Target, an oxygen-insensitive NADPH nitroreductase from Clostridiaceae: MNEILKLMNSHTSVRNFKDYPISDETLQELIRAGQSAASSNFIQAYTVIRVNDPEKRKIIAELAGNQSHVEDAPLFLVFVADLERARLSTTLHEEKMVHGQTEAFIISTVDTALMAQNVMLAAESMDLGGVYIGAIRNNPQVVSELLDLPDHTYPLFGMCLGYPDSKNEVKPRLPLEIVLKTDSYQSGNEVELLRNYDETMEAYYEKRTTANRTDNWTRQMARMFSKPLRPHMKDFLESRKLNMR

Starting design, a 94-residue minibinder: SAELARRFFERIIRSQMVQFLAKRYGSDLYDELRRAYQRHGARSTLEELAEALLEVVRAKVGPADPKKGPLLIAAFGRALKRAVALVREEAAAE

This is the structural model for those sequences.
């Protein structure tokens, strides 16, 4: 297995960082690496905001579920799905953007996620580690106003980066047979495969010293998806002229 | 108009911004904003109403939080300006 595949297979989220700054040069290398990701029709529908202001970091940490690493990480980035640049492009050519399209929302979300994952992989190749902060979507209106985000944008997630002070073990992934299908969606033995994966995850959690109870993947999914997930998102996106049609 | 002021205020009072500020600085913020709306509603432009609501938040948040307060007051000001624009755009489309 080549060195890139070894790196990709070794990913674990890092939430504890050494007190070492990340230079502006390193950040620029990371962002350039992110920009080399594929994007839908070369649209490049993203903006990245580095948040250095310690008071903004404190507010965002609170908005994102009181996650201390949002405040403490040497580098904190907010990845923004961004169609405002596309709107400006239509204006430059005396056209009017058809706003609120679900397809455009998907394009900007996917472009931003692909870009961000290239940033994460590049950081890991430079001995950095990090974690995504999806919880900034707990309060996306407040985050958007705090960062002065325009219409046609939304904060997709944050990312904390730094030199790891500690690393977790790599979590086992779903069986390949569940994830990879050929020619059609087949589900004949999926329940059995999921039960086996639950046992794998129970064994993984038992080796960790942080919890006194057994949990598994299917129970976690059942709890998560049997309740509304961030039900404010539809109205928020519409208020930013996104995902209206 | 009185209808535009009502739509604007409903959008603001139900927003995540007011929810967050009320949770952090006291739930009496809802009543303070409502009283400002009642004093200004039909008699004021949307901009005048927005400034009145901003002053309510400034008076409550500024003294309570000197470091984060200016950031949150500015964020609320931007939310107010955006809501004015949205309400006018919605009305024009009807």
């Amino acid at each position: 297995m080549n060195e890139i595949l070894k790196l990709m297979n070794s990913h674990t989220s890092v939430r504890n960082f050494k007190d070492y700054p990340i230079s502006d040069e390193t950040l620029q290398e990371l962002i350039r690496a992110g920009q080399s990701a594929a994007s839908s029709n070369f649209i490049q529908a993203y903006t990245v905001i580095r948040v250095n202001d310690p008071e903004k970091r404190k507010i965002i940490a609170e908005l994102a579920g009181n996650q201390s690493h949002v405040e403490d990480a040497p580098l904190f980035l907010v990845f923004v799905a961004d169609l405002e640049r596309a709107r400006l492009s239509t204006t430059l050519h005396e056209e009017k953007m058809v706003h609120g399209q679900t397809e455009a929302f998907i394009i900007s979300t996917v472009d931003t996620a692909l870009m961000a994952q290239n940033v994460m992989l590049a950081a890991e190749s430079m001995d950095l580690g990090g974690v995504y902060i999806g919880a900034i979507r707990n309060n996306p209106q407040v985050v958007s106003e705090l960062l002065d985000l325009p219409d046609h944008t939304y904060p997709l997630f944050g990312m904390c980066l730094g030199y790891p002070d500690s690393k977790n073990e790599v979590k086992p992934r779903l069986p390949l047979e569940i994830v990879l299908k050929t020619d059609s969606y087949q589900s004949g033995n999926e329940v059995e495969l999921l039960r086996n994966y639950d046992e794998t995850m129970e064994a993984y959690y038992e080796k960790r010293t942080t919890a006194n109870r057994t949990d598994n993947w299917t129970r976690q999914m059942a709890r998560m998806f049997s309740k509304p997930l961030r039900p404010h998102m539809k109205d928020f996106l519409e208020s930013r002229k996104l995902n209206m049609r | 108009s009185a209808e535009l002021a009502r739509r604007f205020f409903e959008r603001i009072i139900r927003s995540q911004m007011v929810q967050f500020l009320a949770k952090r600085y006291g739930s009496d913020l809802y009543d303070e904003l409502r009283r400002a709306y009642q004093r200004h509603g039909a008699r004021s432009t949307l901009e005048e109403l927005a400034e009145a609501l901003l002053e309510v938040v400034r008076a409550k948040v500024g003294p309570a939080d000197p470091k984060k307060g200016p950031l949150l007051i500015a964020a609320f000001g931007r939310a107010l300006k955006r809501a004015v624009a949205l309400v006018r755009e919605e009305a024009a489309a009807e």

The site on the target includes a hydrophobic patch of Ile59, Leu63 and Val142, bordered by Glu55 and Glu62. Nearby lie the polar Asn139 and Gln141, the acidic Glu145, Asp148 and Asp151, and the basic Arg240 and Lys241. The binder meets this surface mainly with helices 2 and 5. All structures and binding effects described here are computed, and none has been measured. Mutations are always in the binder, and the partners named for them belong to the target.

What happens when the starting design receives Q16Y, R78N and R82K? Gln16 in helix 2 hydrogen-bonds to the backbone of Asn138 and Gln141. In helix 5, Arg78 forms a salt bridge with Asp148, and Arg82 pairs with Glu145 and Asp151.

Prediction: The calculation strongly disfavors this design and finds no reliable pose. Asparagine cannot form Arg78's salt bridge and tyrosine adds bulk, but the mutations cannot be judged separately.

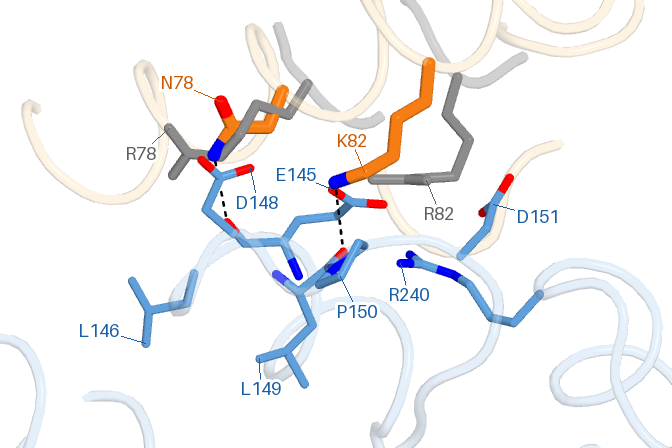
R82K and R78N near target Glu145, Asp148, Asp151 and Arg240, with old side chains gray, new ones orange and target residues blue. Throughout, dashed lines are the polar contacts of just the one model drawn; the text goes by what most predictions agree on, which may be fewer bonds.

How does the starting design respond to Q16V, R82E and E89Q? Besides the Gln16 hydrogen bonds and Arg82 salt bridges, these touch the salt bridge between helix 5's Glu89 and target Lys241.

Prediction: Computed affinity decreases sharply, and the binder's placement becomes uncertain. A glutamate at 82 would face the acidic Glu145 and Asp151, so repulsion is one plausible cause.

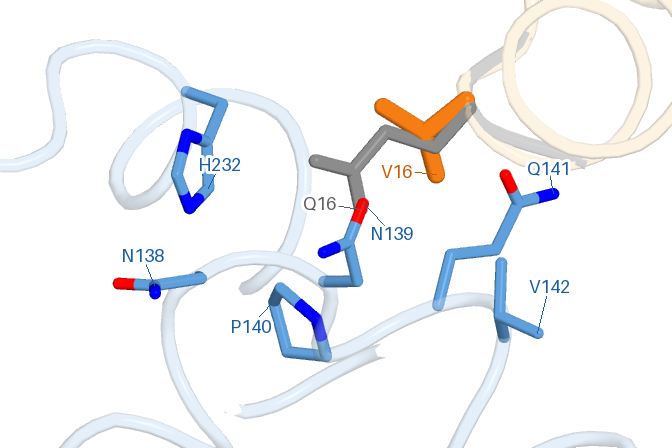
Q16V, laid onto the earlier pose, beside target Asn138, Asn139, Gln141 and His232.

What about R82H alone? Arg82 pairs with Glu145 and Asp151, yet it also lies against the target's positively charged Arg240.

Prediction: The mutation is predicted to boost binding, making this the best design so far. His82 hydrogen-bonds to Asp151 and the backbone of Ser239, and rests against Ser239 and Arg240. A mostly neutral ring probably suits this mixed-charge spot because it offers hydrogen bonds without repelling either acids or bases.

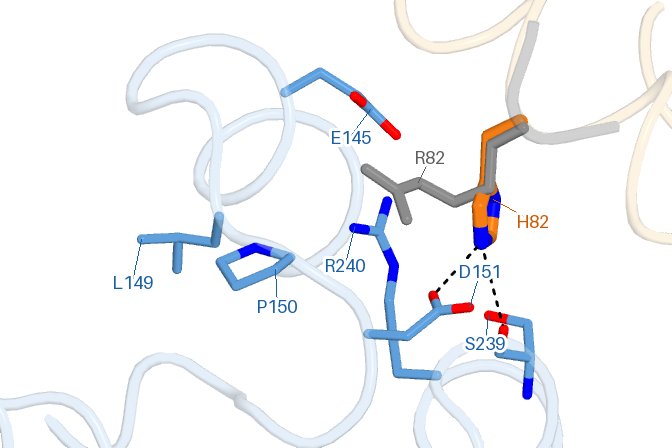
R82H among target Glu145, Asp151, Ser239 and Arg240.

With His82 in place, what do K67H, A75Y and E89W do? Lys67, in the loop before helix 5, leans on Glu55. Ala75, within that helix, touches Glu145, and Glu89 pairs with Lys241.

Prediction: The calculation disfavors them heavily, leaving no dependable pose. Tyrosine may not fit where alanine sat so close to the target, and tryptophan gives up a salt bridge.

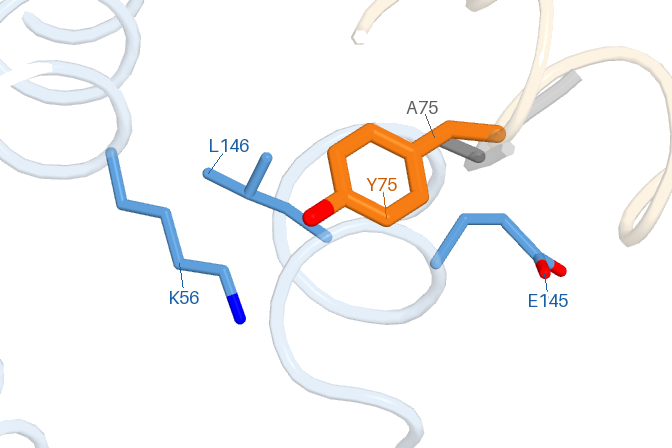
A75Y near target Lys56, Glu145 and Leu146.

How does the His82 design fare with R11Y, R24Y and A79K? Arg11 in helix 1 only grazes Ser239, Arg24 in helix 2 forms a salt bridge with Glu62, and Ala79 in helix 5 touches Glu145.

Prediction: Modelled affinity decreases steeply. Both tyrosines make only glancing contact, while Lys79 lies against Gln141 and Glu145. Binder Lys68 now pairs with Glu62, but Phe20 loses touch with that residue and Gln16 loses its hydrogen bond to the Gln141 backbone. These shifts suggest that helix 2 is less well seated.

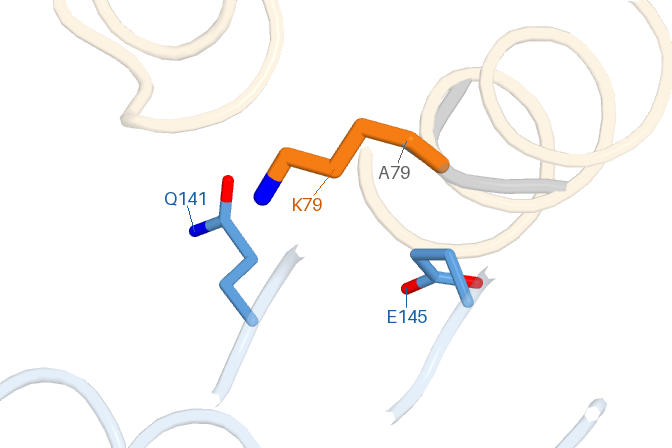
A79K beside target Gln141 and Glu145.

What if A79K comes with R24D and E89Q instead? Again Ala79 starts against Glu145, while Arg24 and Glu89 pair with Glu62 and Lys241.

Prediction: This set is predicted to diminish binding. Asp24 puts a negative charge next to Glu62, and Gln89 hardly reaches Lys241. Lys79 gains a backbone hydrogen bond to Glu145 and binder Lys68 pairs with Glu62, apparently too little to compensate.

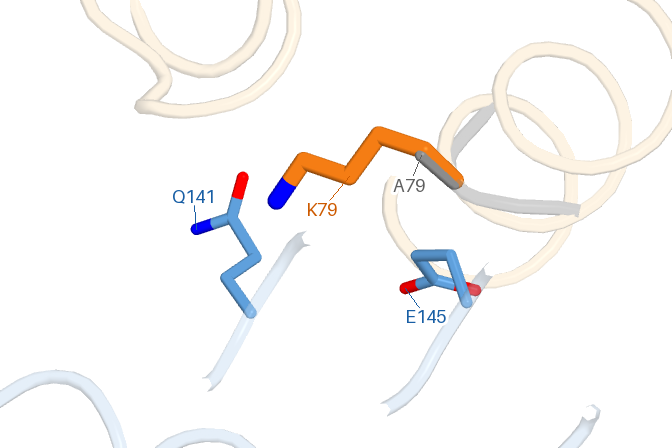
A79K with target Gln141 and Glu145.

What follows from K68N, L71Y and L86H, all in helix 5? Lys68 rests on Glu55 and Ile59, Leu71 nestles among Glu55, Lys56 and Ile59, and Leu86 touches Ser239.

Prediction: The design is disfavored by the calculation. Tyr71 keeps leucine's partners and adds a hydrogen bond to Asp53, but Asn68 loses Glu55 and His86 only brushes Ser239. Binder His82 also trades Asp151 and Ser239 for Glu145, so the gain at one end of the helix may be outweighed at the other.

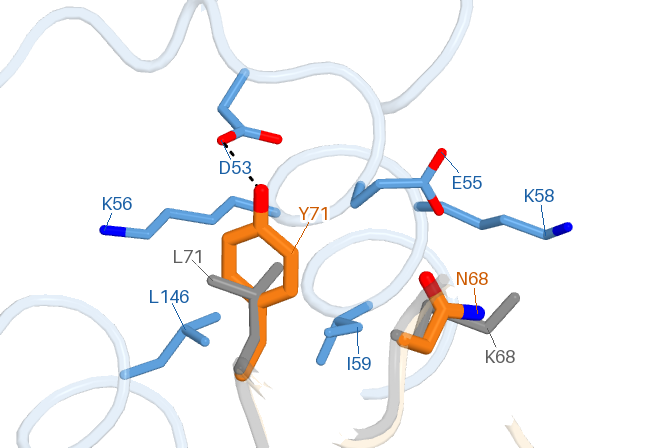
L71Y and K68N near target Asp53, Glu55, Lys56 and Ile59.

How do Q16A, K67M and L71M compare with the His82 design? Gln16 bonds to the target backbone and packs against Asn139 and His232. Lys67 touches Glu55, and Leu71 lies on Glu55, Lys56 and Ile59.

Prediction: Expected affinity decreases greatly, with no trustworthy pose. Alanine removes side-chain hydrogen bonds and methionine is more flexible than leucine, but there are no contacts to show which matters.

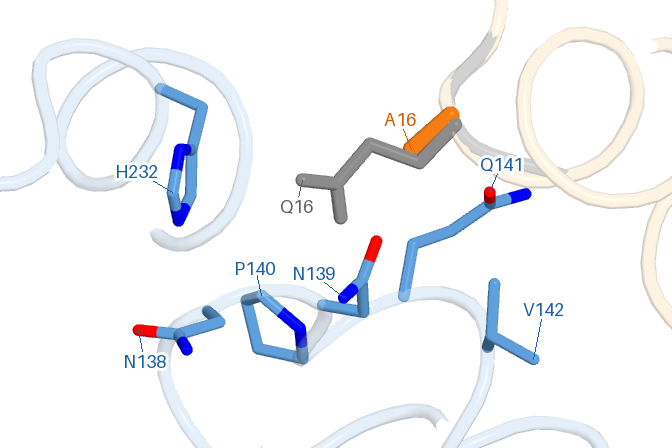
Q16A, laid onto the earlier pose, near target Asn138, Asn139, Gln141 and His232.

And what of Q16G, K68R and K81R? Gln16 bonds to the backbone of Asn138 and Gln141, Lys68 rests on Glu55 and Ile59, and Lys81 in helix 5 has no lasting partner.

Prediction: Computed affinity increases, and all three mutations join the best design so far. Gly16 uses its backbone to hydrogen-bond with Asn139 and Gln141, so the glutamine side chain is not essential. Arg68 forms a salt bridge with Glu55, despite approaching the like-charged Lys58, and binder Phe20 now reaches Ile59. Arg81 stays clear of the target. The new salt bridge and hydrophobic contact may both help, though no mutation is isolated.

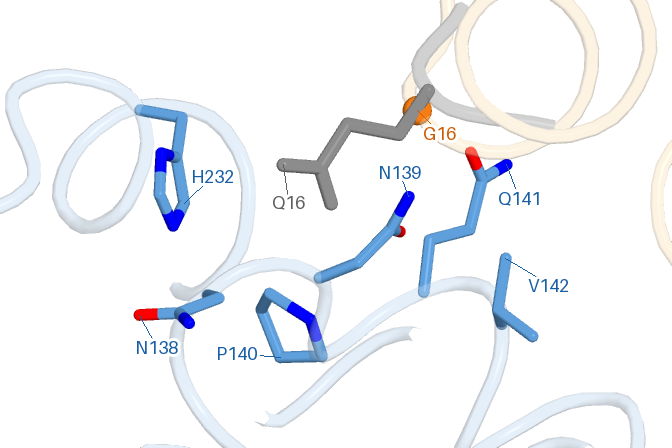
Q16G beside target Asn138, Asn139, Gln141 and His232.

Starting from this Gly16 design, what do M17I, L71I and L86Q bring? Met17 in helix 2 packs against Val142 and Glu145, and its backbone bonds to Gln141. Leu71 lies on Glu55, Lys56 and Ile59, and Leu86 on Ser239.

Prediction: They are predicted to diminish binding. Ile71 keeps the same partners, and Gln86 adds a hydrogen bond to the Ser239 backbone. Ile17 touches Gln141 and Val142 but no longer Glu145. Methionine's longer reach may matter, and isoleucine's branching near the backbone suits helices less well.

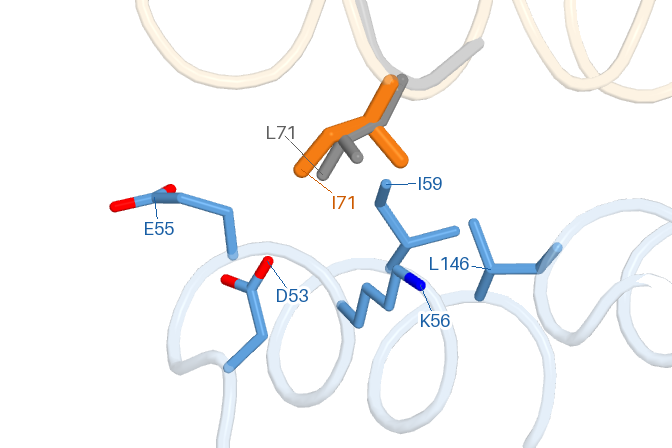
L71I among target Glu55, Lys56 and Ile59.

What does F20M do by itself? Phe20 in helix 2 covers Ile59, Leu63 and Val142.

Prediction: Modelled affinity decreases. Met20 retains only Val142. Both side chains are hydrophobic, so the likely difference is shape: a broad, rigid ring spans this patch better than a thin, flexible chain.

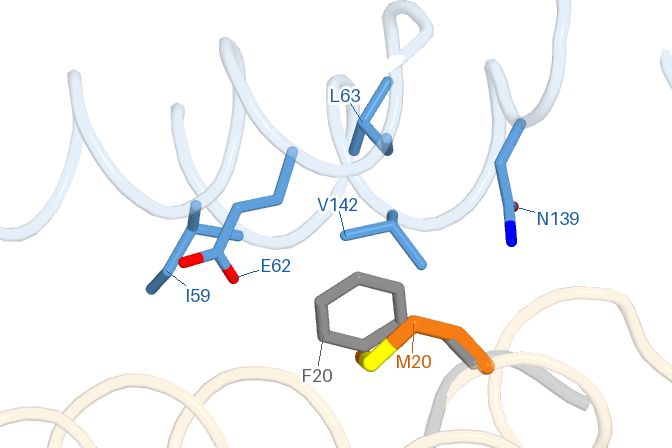
F20M facing target Ile59, Leu63 and Val142.

How does the Gly16 design take K67A, L71K and L72Y? Lys67 touches Glu55, Leu71 lies on Glu55, Lys56 and Ile59, and its helix neighbor Leu72 also meets Ile59.

Prediction: The calculation strongly disfavors the combination and cannot place the binder reliably. A new positive charge near target Lys56 and a bulky ring near Ile59 could both spoil the leucines' packing.

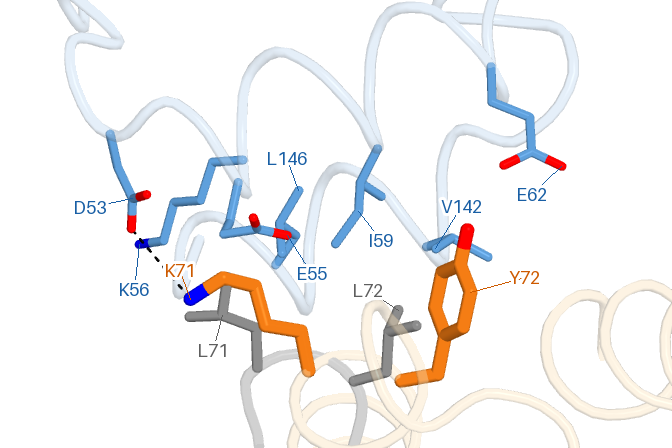
L71K and L72Y near target Glu55, Lys56, Ile59 and Val142.

What is the effect of G16T, M17V and K67H? The backbone of Gly16 bonds to Asn139 and Gln141. Met17 bonds to Gln141 through its backbone and packs against Val142 and Glu145, while Lys67 touches Glu55.

Prediction: These mutations are expected to diminish binding greatly. Thr16 bonds to Asn139 and touches His232, but both Thr16 and Val17 lose their backbone bonds to Gln141. Val17 misses Glu145, His67 scarcely meets Glu55, and binder Phe20 leaves Ile59. Adjacent side chains that branch near the backbone may unsettle helix 2.

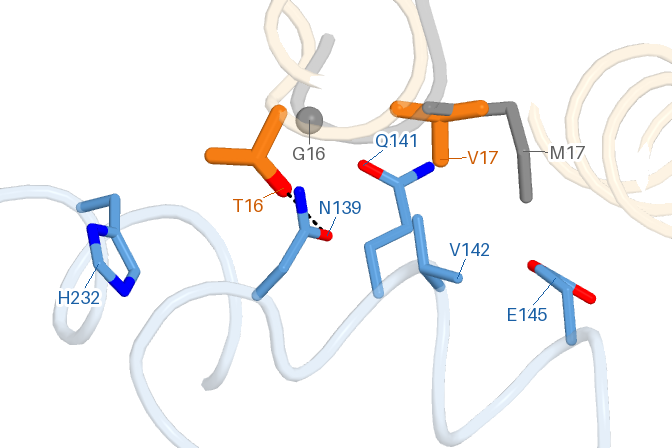
M17V and G16T near target Asn139, Gln141, Val142, Glu145 and His232.

Where do G16L, A83G and V87T lead? Gly16 meets Asn139 and Gln141 through its backbone, while Ala83 and Val87 in helix 5 have no consistent target contact.

Prediction: The calculation favors this design, which becomes the best design so far with all three mutations. Leu16 keeps the backbone hydrogen bonds and adds packing against Asn139, Pro140, Gln141 and His232. Gly83 and Thr87 remain off the interface. The added packing is the likeliest reason, although indirect effects from the other mutations cannot be excluded.

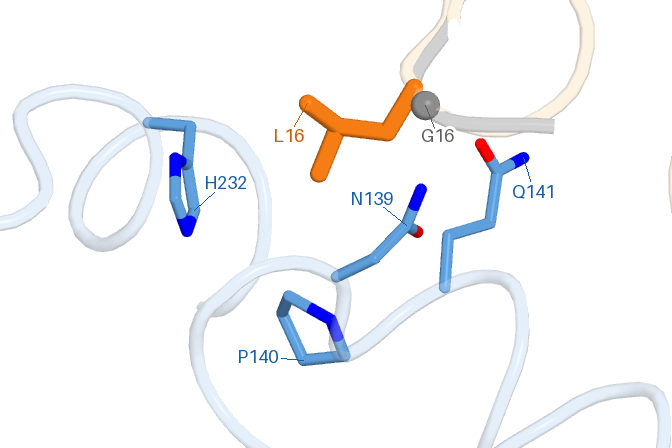
G16L among target Asn139, Pro140, Gln141 and His232.

On the Leu16 design, what do L71F, L72M and E89R do? Both leucines touch Ile59, Leu71 also meets Glu55 and Lys56, and Glu89 pairs with Lys241.

Prediction: Computed affinity decreases sharply. Phe71 exchanges Ile59 for Asp53, Met72 stays on Ile59, and Arg89 sets a positive charge against Lys241. Binder Arg78 gains a salt bridge with Asp148, but His82 again abandons Asp151 and Ser239 for Glu145. Repulsion and a shifted helix 5 probably both contribute.

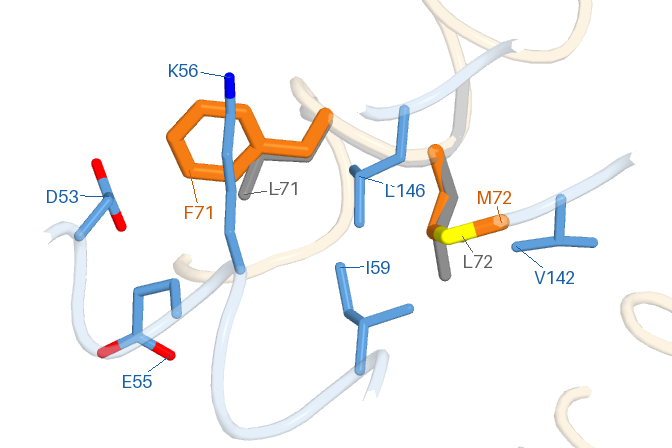
L71F and L72M near target Asp53, Glu55, Lys56 and Ile59.

How does the Leu16 design respond to M17H, L71D and R78Y? Met17 packs against Val142 and Glu145, and Leu71 against Glu55, Lys56 and Ile59. Arg78 bonds to the Glu145 backbone and touches Asp148.

Prediction: The design is heavily disfavored by the calculation, and its pose is unreliable. Aspartate would be an awkward neighbor for Ile59 and Glu55, though all three mutations alter existing contacts.

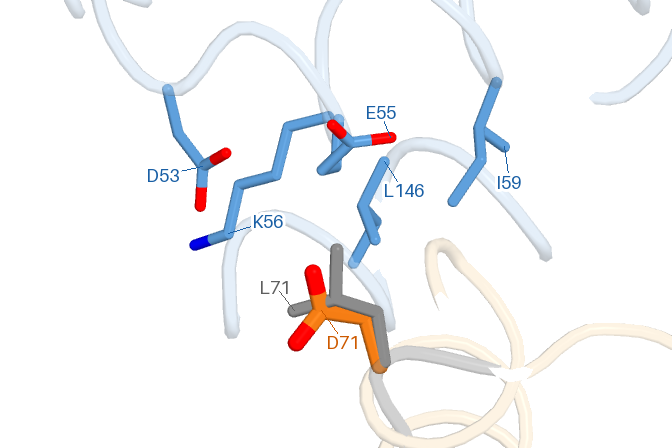
L71D, laid onto the earlier pose, near target Asp53, Glu55, Lys56 and Ile59.

The best design overall is the Leu16 design, carrying Q16L, K68R, K81R, R82H, A83G and V87T. Its modelled interface is confident, and its predicted binding is far better than that of the starting design.

Final sequence: SAELARRFFERIIRSLMVQFLAKRYGSDLYDELRRAYQRHGARSTLEELAEALLEVVRAKVGPADPKRGPLLIAAFGRALRHGVALTREEAAAE

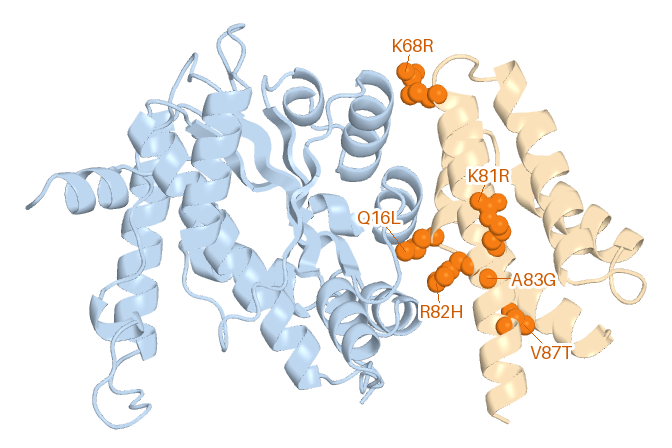
The final complex, with the target pale blue, the binder pale orange and side chains that differ from the start as orange spheres.

For this target, the predictions favor an aromatic ring at binder position 20 over Ile59, Leu63 and Val142, and histidine at 82 between Asp151, Ser239 and Arg240. Only these two preferences rest on single mutations. The rest come from combinations and are less certain.

In helix 2, they favor leucine at 16 and methionine at 17, with backbone hydrogen bonds to target Asn139 and Gln141 preserved. In helix 5, they favor leucines at 71 and 72 against Ile59, small alanines at 75 and 79 against Glu145, and leucine at 86 against Ser239. Around the rim, binder Arg24 complements Glu62, Lys67 and Arg68 meet Glu55, Arg78 lies by Glu145 and Asp148, and Glu89 pairs with Lys241. The calculations argue against reversing the charge at 24 or 89, enlarging the alanines, placing valine or threonine at 16, and replacing Met17 or Leu71, even with another hydrophobic residue.